# A nanobody against the strands of ribosomal protein uS17

The target is bacterial uS17, a protein of the small ribosomal subunit: MPKKRLVGVVVSDKMDKTVTVKVERLVKHAKFGKYVKRTKKFYAHDENNACRVGDVVEIEESRPLSKLKRWVVVNILERSKLSETPEIEETIDIEGGSEQ

The starting binder is a nanobody (VHH): QVQLQESGGGLVQAGGSLRLSCTTSGFTFPIKVLSWFRQAPGEEREFVGAIYVKYGATYYADSVKGRFTISRDNAKNTFYLQMNSLKTEDTAVYYCAANVARPILSSDEEDYDYWGQGTQVTVSS

Computed backbone of the complex, before any changes:
């Protein structure tokens, strides 16, 4: 049987081979019956230090790797928009060709 | 009302192919994960595969990997299970199941919020 997997966003990559992943879910609030978002943070192993803050990642349940680390990054589904910032700035070149 | 409805089941010869459909309706929140399960007579329901709807990423049980493919038709709110190279052990009732609250992929039935009624697939030798 396959292990459980979750999708979330990397919110910290400051530790060696460990990232913090935020996973949101909708829960029905007991009062008034409306849905609200809740979040939970998970520590996940990132063997190659490949994840960056803002990446959307898939994490898979594993045996504990440390006291709090029970998850492993198995896929990066979407790269952070921040990694594209230099390309965006190059396309918004307001200085281009002004001297000519 | 929220509904999942499977269709496309039937009788097929071993080595053949069949495509199942899961039509979704009445959902007030986007489906996060759509999974396929199957149950052979006298056995527990087992995980077949799933898709993370927003990202299109898929995951398959080892017994079907390389033979089965999950896809989606956004325009029709329909998900597909393409089954190729069918074997007699693939004979089962096939179910689709949906998780709207969490982007969780799991083989546990209780992690899914909604279930279809199932469609029979019979693979003859």
């Amino acid at each position: 049987m396959p292990k459980k997997r979750l999708v979330g966003v990397v919110v910290s990559d400051k530790m060696d081979k460990t990232v913090t992943v935020k996973v949101e879910r909708l829960v029905k609030h007991a009062k008034f019956g409306k849905y609200v978002k809740r979040t939970k943070k998970f520590y996940a192993h990132d063997e190659n230090n490949a994840c960056r803050v803002g990446d959307v990642v898939e994490i898979e349940e594993s045996r504990p790797l440390s006291k709090l680390k029970r998850w492993v990054v198995v896929n990066i589904l979407e790269r952070s928009k921040l990694s594209e910032t230099p390309e965006i700035e190059e396309t918004i070149d307001i200085e281009g060709g002004s001297e000519q | 009302q929220v509904q999942l409805q499977e269709s496309g089941g039937g009788l097929v010869q071993a080595g053949g192919s069949l495509r199942l459909s899961c039509t979704t309706s009445g959902f007030t929140f986007p489906i996060k994960v759509l999974s396929w399960f199957r149950q052979a007579p006298g056995e527990e329901r087992e995980f077949v595969g799933a898709i993370y709807v927003k990202y299109g990423a898929t995951y398959y049980a080892d017994s079907v990997k390389g033979r089965f493919t999950i896809s989606r038709d956004n325009a029709k709110n329909t998900f597909y299970l393409q089954m190729n190279s069918l074997k007699t052990e693939d004979t089962a009732v096939y179910y689709c199941a949906a998780n709207v609250a969490r982007p969780i992929l799991s083989s546990d039935e209780e992690d899914y919020d909604y279930w279809g009624q199932g469609t029979q697939v019979t693979v003859s030798s």

The site consists mostly of strand residues, with the target's N-terminal loop alongside. It mixes hydrophobic side chains (L6, V7, V23, L26, Y35, V56, L77) with charged ones (K4, R5, R25, E58). The binder's CDR3 makes backbone hydrogen bonds to target R5, V7 and L26, while CDR1 meets L26 and Y35, and CDR2 covers the area around V7 and E58.

Residues are numbered sequentially along each chain, not by an antibody scheme. All structures and effects here come from a structural model, so they are plausible predictions that no experiment has checked. Each variant is compared with the baseline, the best design up to that point.

## CDR2 and the centre of CDR3

The first variant combines Y55M and A101V. In CDR2, Y55 rests against target V7, V56 and L77. In CDR3, A101 touches target L26 and shares a backbone hydrogen bond with it. The pair is expected to hurt greatly, and the starting design remains the baseline. The model finds no reliable placement for the binder. Methionine may cover the hydrophobic patch less well than a flat ring, or the branched valine may crowd the backbone pairing, but the two effects cannot be separated.

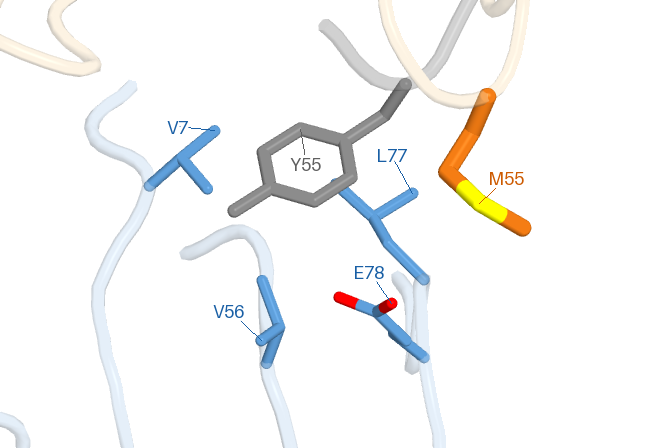
Y55M is shown with target V7, V56, L77 and E78, with the old side chain in gray, the new one in orange and target residues in blue. Only one of the repeated predictions is pictured each time, with dashes for its possible hydrogen bonds; the description keeps to bonds found in a majority of the models.

R102I changes a CDR3 arginine that lies against target R25, placing positive charges close together. This substitution is expected to help, and it enters the baseline. I102 contacts target L6, V23 and R25, while binder Y55 gains a contact with target E78 and binder S106 with target K4. Isoleucine probably both relieves the repulsion and supplies a nonpolar surface suited to L6, V23 and the aliphatic stem of R25.

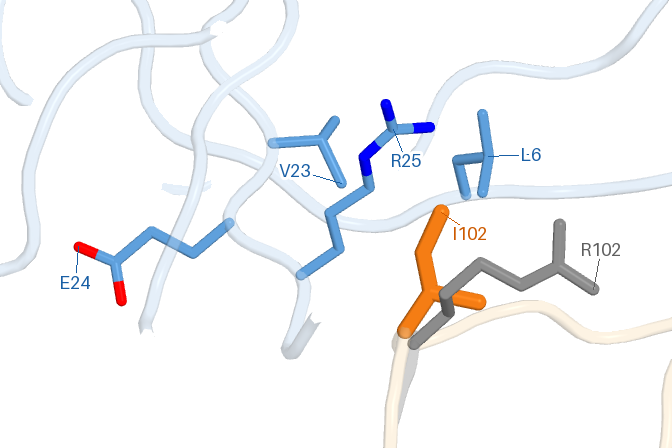
R102I is shown with target L6, V23, E24 and R25.

Next come A57I and L105E. Binder A57 only grazes target L77, and L105 pairs its backbone with that of target R5. Together they are expected to hurt badly, and neither is kept. No dependable complex emerges. Glutamate might seem a natural partner for this basic stretch, but nearby opposite charge does not guarantee a good fit. The extra bulk at 57 could also be responsible.

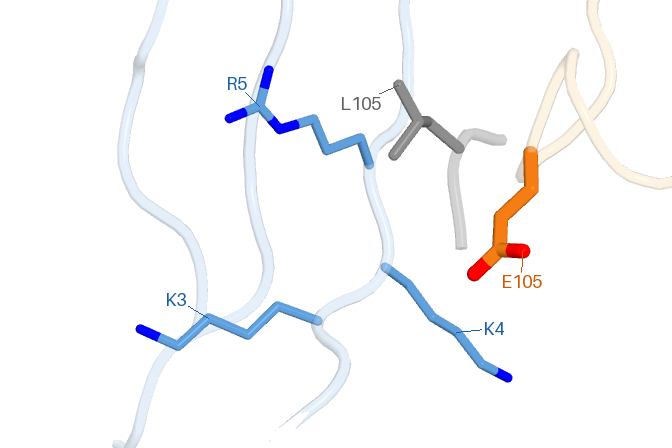
L105E is shown beside target K3, K4 and R5.

P103T and S106A both alter CDR3. P103 sits on target V7 and hydrogen-bonds to its backbone, and S106 leans on target K4. The variant is expected to hurt severely, so the baseline stands. With the binder's position uncertain, there are no new contacts to interpret. Either substitution might change the loop's preferred shape, for example through loss of the serine hydroxyl.

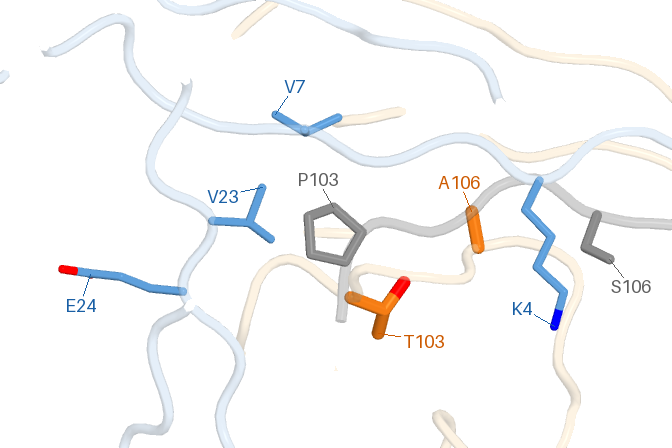
P103T and S106A appear with target K4, V7, V23 and E24.

## The hydrophobic contacts at target L6, L26 and Y35

F29G removes the CDR1 ring that lies on target L26 and Y35, while I104F puts a ring in place of the isoleucine on target L6. This combination is expected to hurt a great deal and is dropped. The model cannot settle on a bound arrangement. Glycine leaves no side chain to cover its patch, and phenylalanine may be too large for the space beside L6.

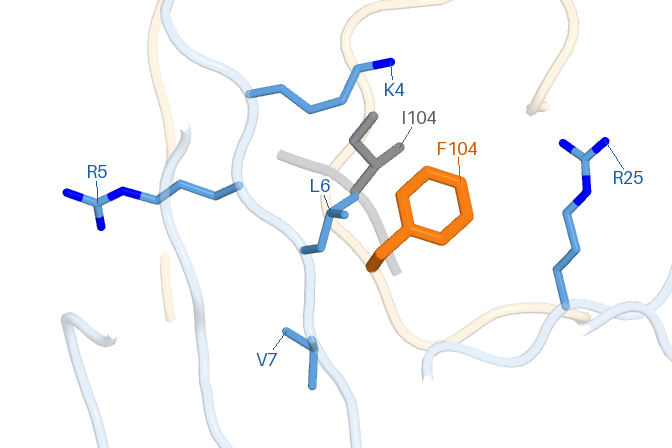
I104F is shown with target K4, R5, L6, V7 and R25.

Another variant pairs F29L with A101L. In the baseline, F29 contacts target L26 and Y35, and A101 holds L26 through its backbone hydrogen bond. The two leucines are expected to help, and both are carried forward. L29 keeps the partners of the old ring, and L101 keeps the hydrogen bond while adding side-chain contact with L26 and Y35. Binder S106 eases away from target K4. Fuller burial of the hydrophobic patch is a likely reason for the gain, although neither substitution is tested alone.

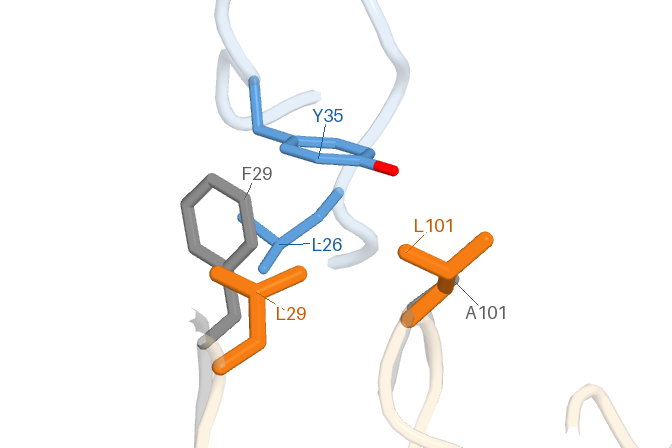
A101L and F29L appear with target L26 and Y35.

Y59L replaces a CDR2 tyrosine that touches target M1, P2 and R5, and I104D replaces the isoleucine on target L6. They are expected to hurt heavily, leaving the baseline unchanged. No trustworthy placement results. An aspartate next to L6 would have to shed water with little hydrophobic contact in return, though the change at 59 may contribute too.

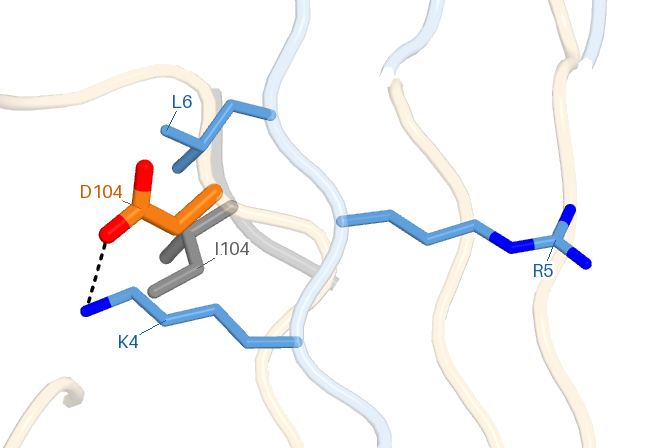
I104D is shown beside target K4, R5 and L6.

## Around the target's N-terminus

D108S removes a negative charge from a CDR3 position that only brushes target K4. It is expected to hurt, and the aspartate stays. S108 has no consistent contact with the target, and framework residue F47 loses its contact with target M1. Electrostatic attraction acts beyond touching distance, so the aspartate probably contributes near this lysine-rich segment even without close packing.

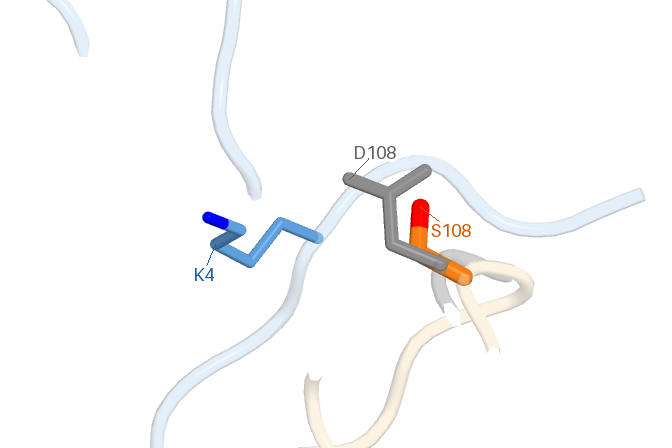
D108S is shown with target K4.

S106G and S107Y change neighbouring binder serines. S106 lightly touches target M1 and K4, and S107 rests on M1. The pair is expected to hurt substantially and is set aside. Y107 does reach target P2, K3 and K4, with a hydrogen bond to the K3 backbone, while G106 still grazes K4 and binder F47 loses target M1. The added contacts do not explain the result. One possibility is that glycine makes the loop too flexible.

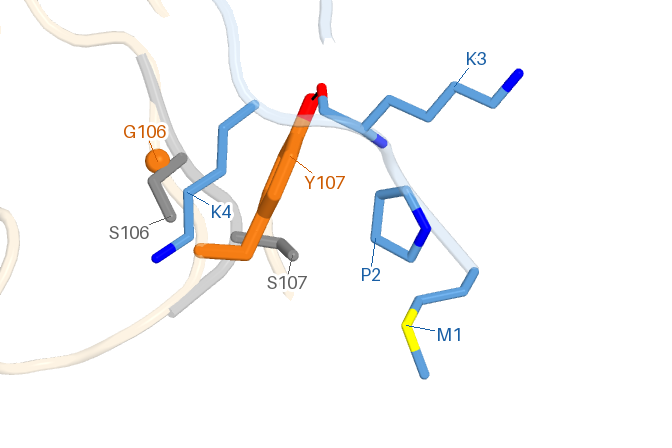
S107Y and S106G appear with target M1, P2, K3 and K4.

V100Y and I104Y place tyrosines in CDR3, where V100 skims target L26 and I104 contacts target L6. This variant is expected to hurt greatly, and the baseline holds. Y100 makes only faint contact with target Y35. Y104 touches target K4 and L6 and hydrogen-bonds to K4, and binder Y59 gains packing and a hydrogen bond with target E58. These contacts give no clear cause, but fitting the larger rings may strain the loop.

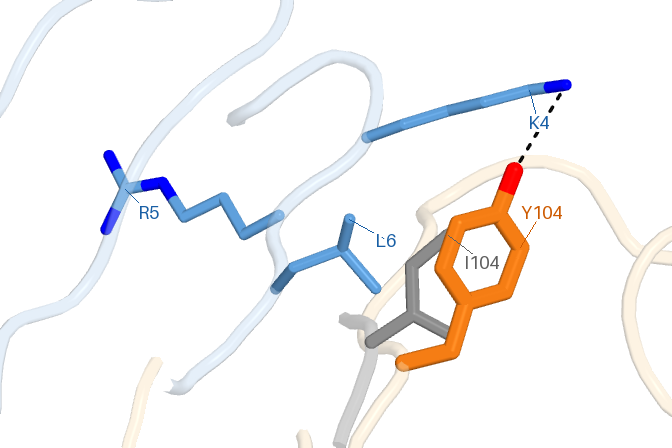
I104Y is shown with target K4, R5 and L6, with the old binder laid onto the new pose.

## The flanks of the backbone pairing

Y59M, L101W and P103E come together. Y59 contacts target M1, P2 and R5. L101 lies on target L26 and Y35, and P103 on target V7, with backbone hydrogen bonds to L26 and V7 respectively. The set is expected to help, and all three join the baseline. W101 and E103 preserve those contacts and bonds. M59 retains P2 and R5, but target M1 loses contact with this position and with binder F47 and S107. The broad tryptophan ring may cover its patch more fully, though the credit cannot be assigned to one substitution. The pairing with V7 evidently does not require proline.

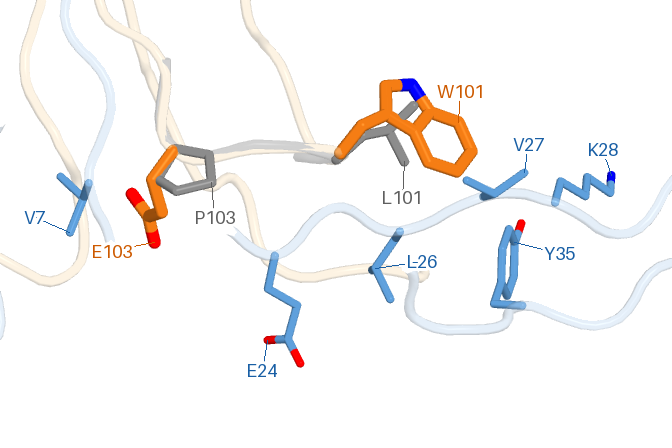
L101W and P103E appear with target V7, E24, L26, V27, K28 and Y35.

K32M changes a CDR1 lysine that is only just in contact with target L26. The substitution is expected to hurt, so lysine is retained. M32 settles against L26, and binder S107 gains a hydrogen bond to the target K3 backbone. However, binder L29 loses L26 and binder W101 loses target Y35. Methionine seems to compete for a patch that its neighbours already cover.

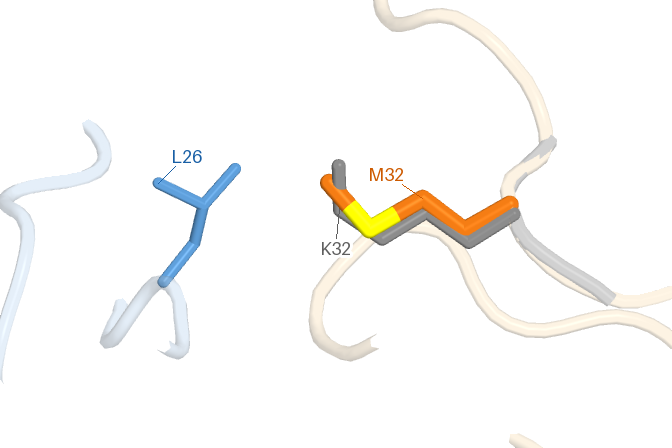
K32M is shown beside target L26.

Y52F, Y55N and W101F each alter a binder aromatic. Y52 touches target V7 and E58 and hydrogen-bonds to E58, Y55 spans target V7, V56, L77 and E78, and W101 covers target L26 and Y35. The combination is expected to hurt sharply and is not adopted. F52 contacts target R5, V7 and E58 without the hydrogen bond. N55 now bonds to E58 but keeps only L77 from the old patch. F101 retains the tryptophan's partners, and binder I104 and L105 gain contact with target K4 and R5 respectively. Reduced hydrophobic coverage is a plausible cause, possibly compounded by the missing hydroxyl at 52.

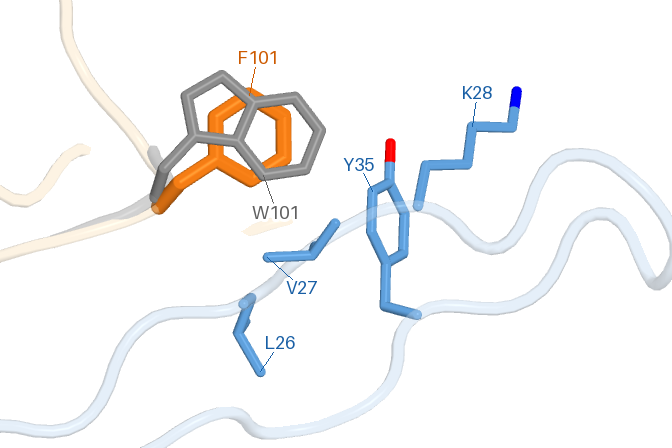
W101F is shown with target L26, V27, K28 and Y35.

## CDR3 along target K4 to V7

Consider M59Q, L105F and S106D. M59 rests on target P2 and R5, L105 pairs with the R5 backbone, and S106 in this baseline contacts target K4. These substitutions are expected to hurt badly, and none is kept. Q59 hydrogen-bonds to R5, and F105 adds contact with P2 and R5 while keeping the backbone bond. D106 forms a salt bridge with K4, but binder D108 and D111 both lose theirs, and binder I102 loses target L6. The new aspartate may draw K4 away from an arrangement that already suits it.

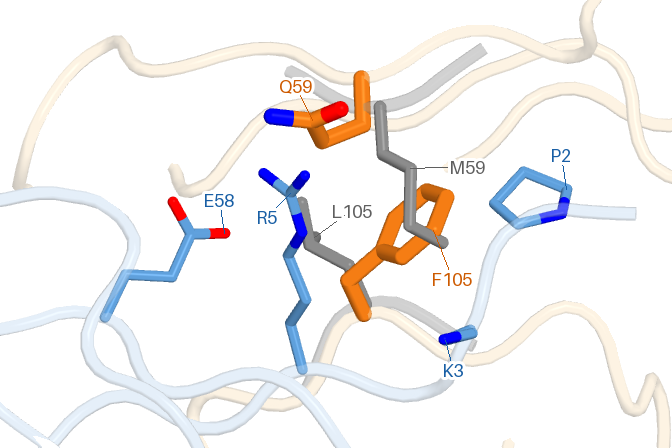
L105F and M59Q appear with target P2, K3, R5 and E58.

A57V and L105E change the alanine that grazes target L77 and the leucine that pairs with target R5. The result is expected to hurt severely, and the baseline is unchanged. The binder again has no reliable placement. Glutamate at 105 is common to this variant and the earlier one with A57I, but both also put a branched residue at 57, so the cause remains ambiguous.

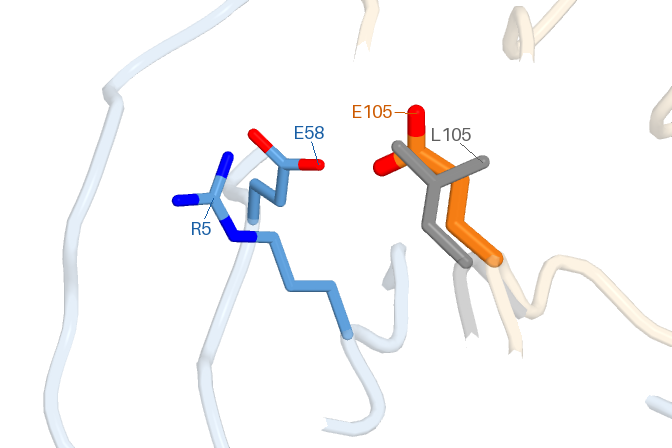
L105E is shown with target R5 and E58.

I104L exchanges the isoleucine on target L6 for its isomer. It is expected to make little difference, and the baseline keeps isoleucine. L104 contacts target K4 as well as L6, while binder M59 loses target P2. The position appears to tolerate different branching when size and hydrophobicity are preserved.

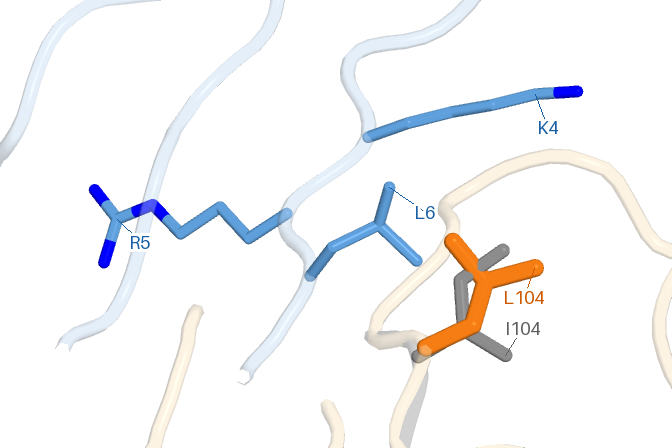
I104L is shown beside target K4, R5 and L6.

E103I and D108F replace binder acids with hydrophobic residues. E103 lies on target V7 and bonds to its backbone, and D108 forms a salt bridge with target K4. The pair is expected to hurt a great deal and is discarded. I103 keeps the interactions with V7, and F108 touches target P2 and K4. Binder S107 gains a hydrogen bond to the target K3 backbone, and binder M59 loses P2. Loss of negative charge near a basic surface is a likely cause, in line with D108S.

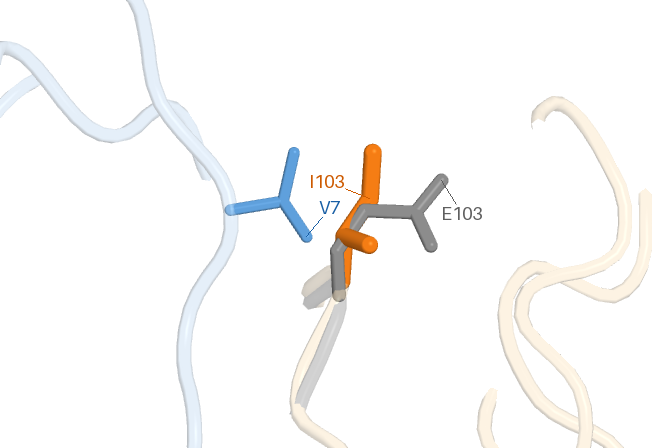
E103I is shown with target V7.

In the variant with K32E, L105F and S107T, the original K32 and S107 lightly touch target L26 and P2 respectively, and L105 pairs with the target R5 backbone. Together the changes are expected to hurt greatly, so the baseline stays. The model yields no convincing complex to explain why. Every variant that replaces L105 fares poorly, which suggests that leucine matters, although it is never changed alone.

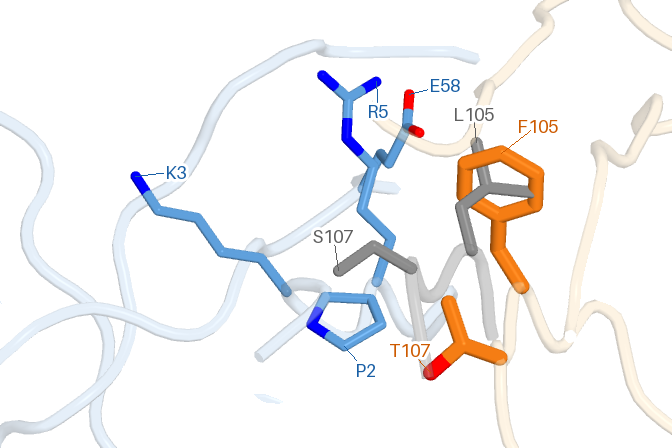
L105F and S107T appear with target P2, K3, R5 and E58.

I104F on its own puts an aromatic ring where isoleucine meets target L6. It is expected to hurt heavily and is not kept. The binder can no longer be placed with confidence. Since leucine is tolerated here, the likely problem is the size and shape of the ring. This substitution could also be enough to account for the earlier result with F29G.

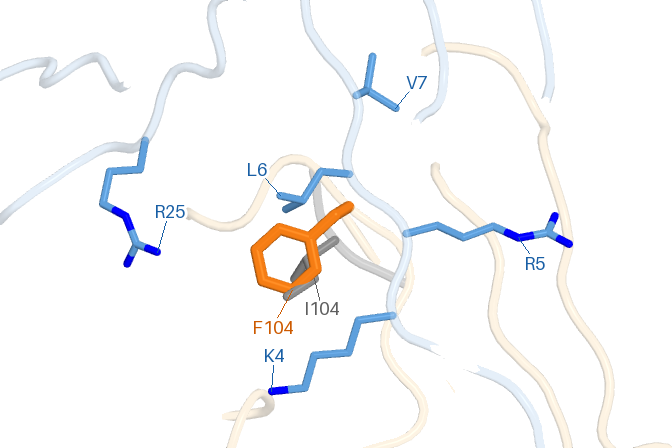
I104F is shown with target K4, R5, L6, V7 and R25, with the variant laid onto the earlier design's pose.

## The interface as a whole

The best design overall carries F29L, Y59M, A101W, R102I and P103E. Together these are expected to help greatly relative to the start, and the predicted interface is moderately confident.

Its sequence is: QVQLQESGGGLVQAGGSLRLSCTTSGFTLPIKVLSWFRQAPGEEREFVGAIYVKYGATMYADSVKGRFTISRDNAKNTFYLQMNSLKTEDTAVYYCAANVWIEILSSDEEDYDYWGQGTQVTVSS

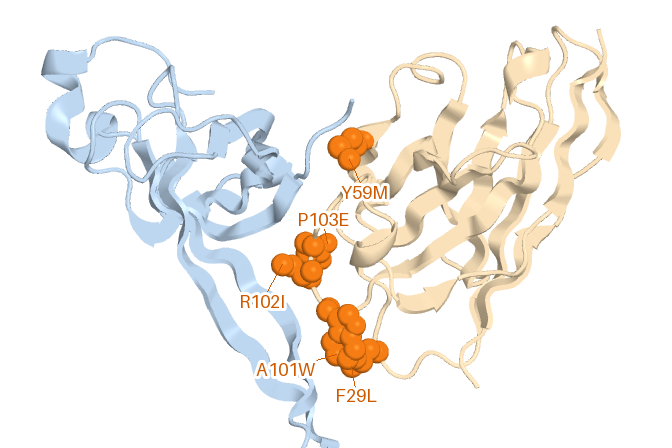
The whole final complex is shown with the target in pale blue, the binder in pale orange and the side chains that differ from the start as orange spheres.

The predictions favor a CDR3 whose backbone at 101, 103 and 105 pairs with target L26, V7 and R5, surrounded by well-fitted hydrophobic side chains. The clearest single gain is isoleucine in place of arginine at binder 102, facing target L6, V23 and R25. Leucine at binder 29 and a large hydrophobic residue such as tryptophan at 101 cover target L26 and Y35, while binder 104 suits isoleucine or leucine. In CDR2, the favored design keeps Y52 against target E58 and Y55 over target V7, V56 and L77, with M59 beside target P2 and R5. Aspartates at binder 108 and 111 complement target K4.

The predictions argue against a positive charge at binder 102, an aromatic ring at 104, methionine at 32 and removal of the acid at 108. With less certainty, because the substitutions come in combinations, they also disfavor an acid at 104, extra bulk at 57 and replacement of binder Y55, L105 or S106. At this site, an added contact is a poor guide to improvement, especially when it displaces existing packing or salt bridges.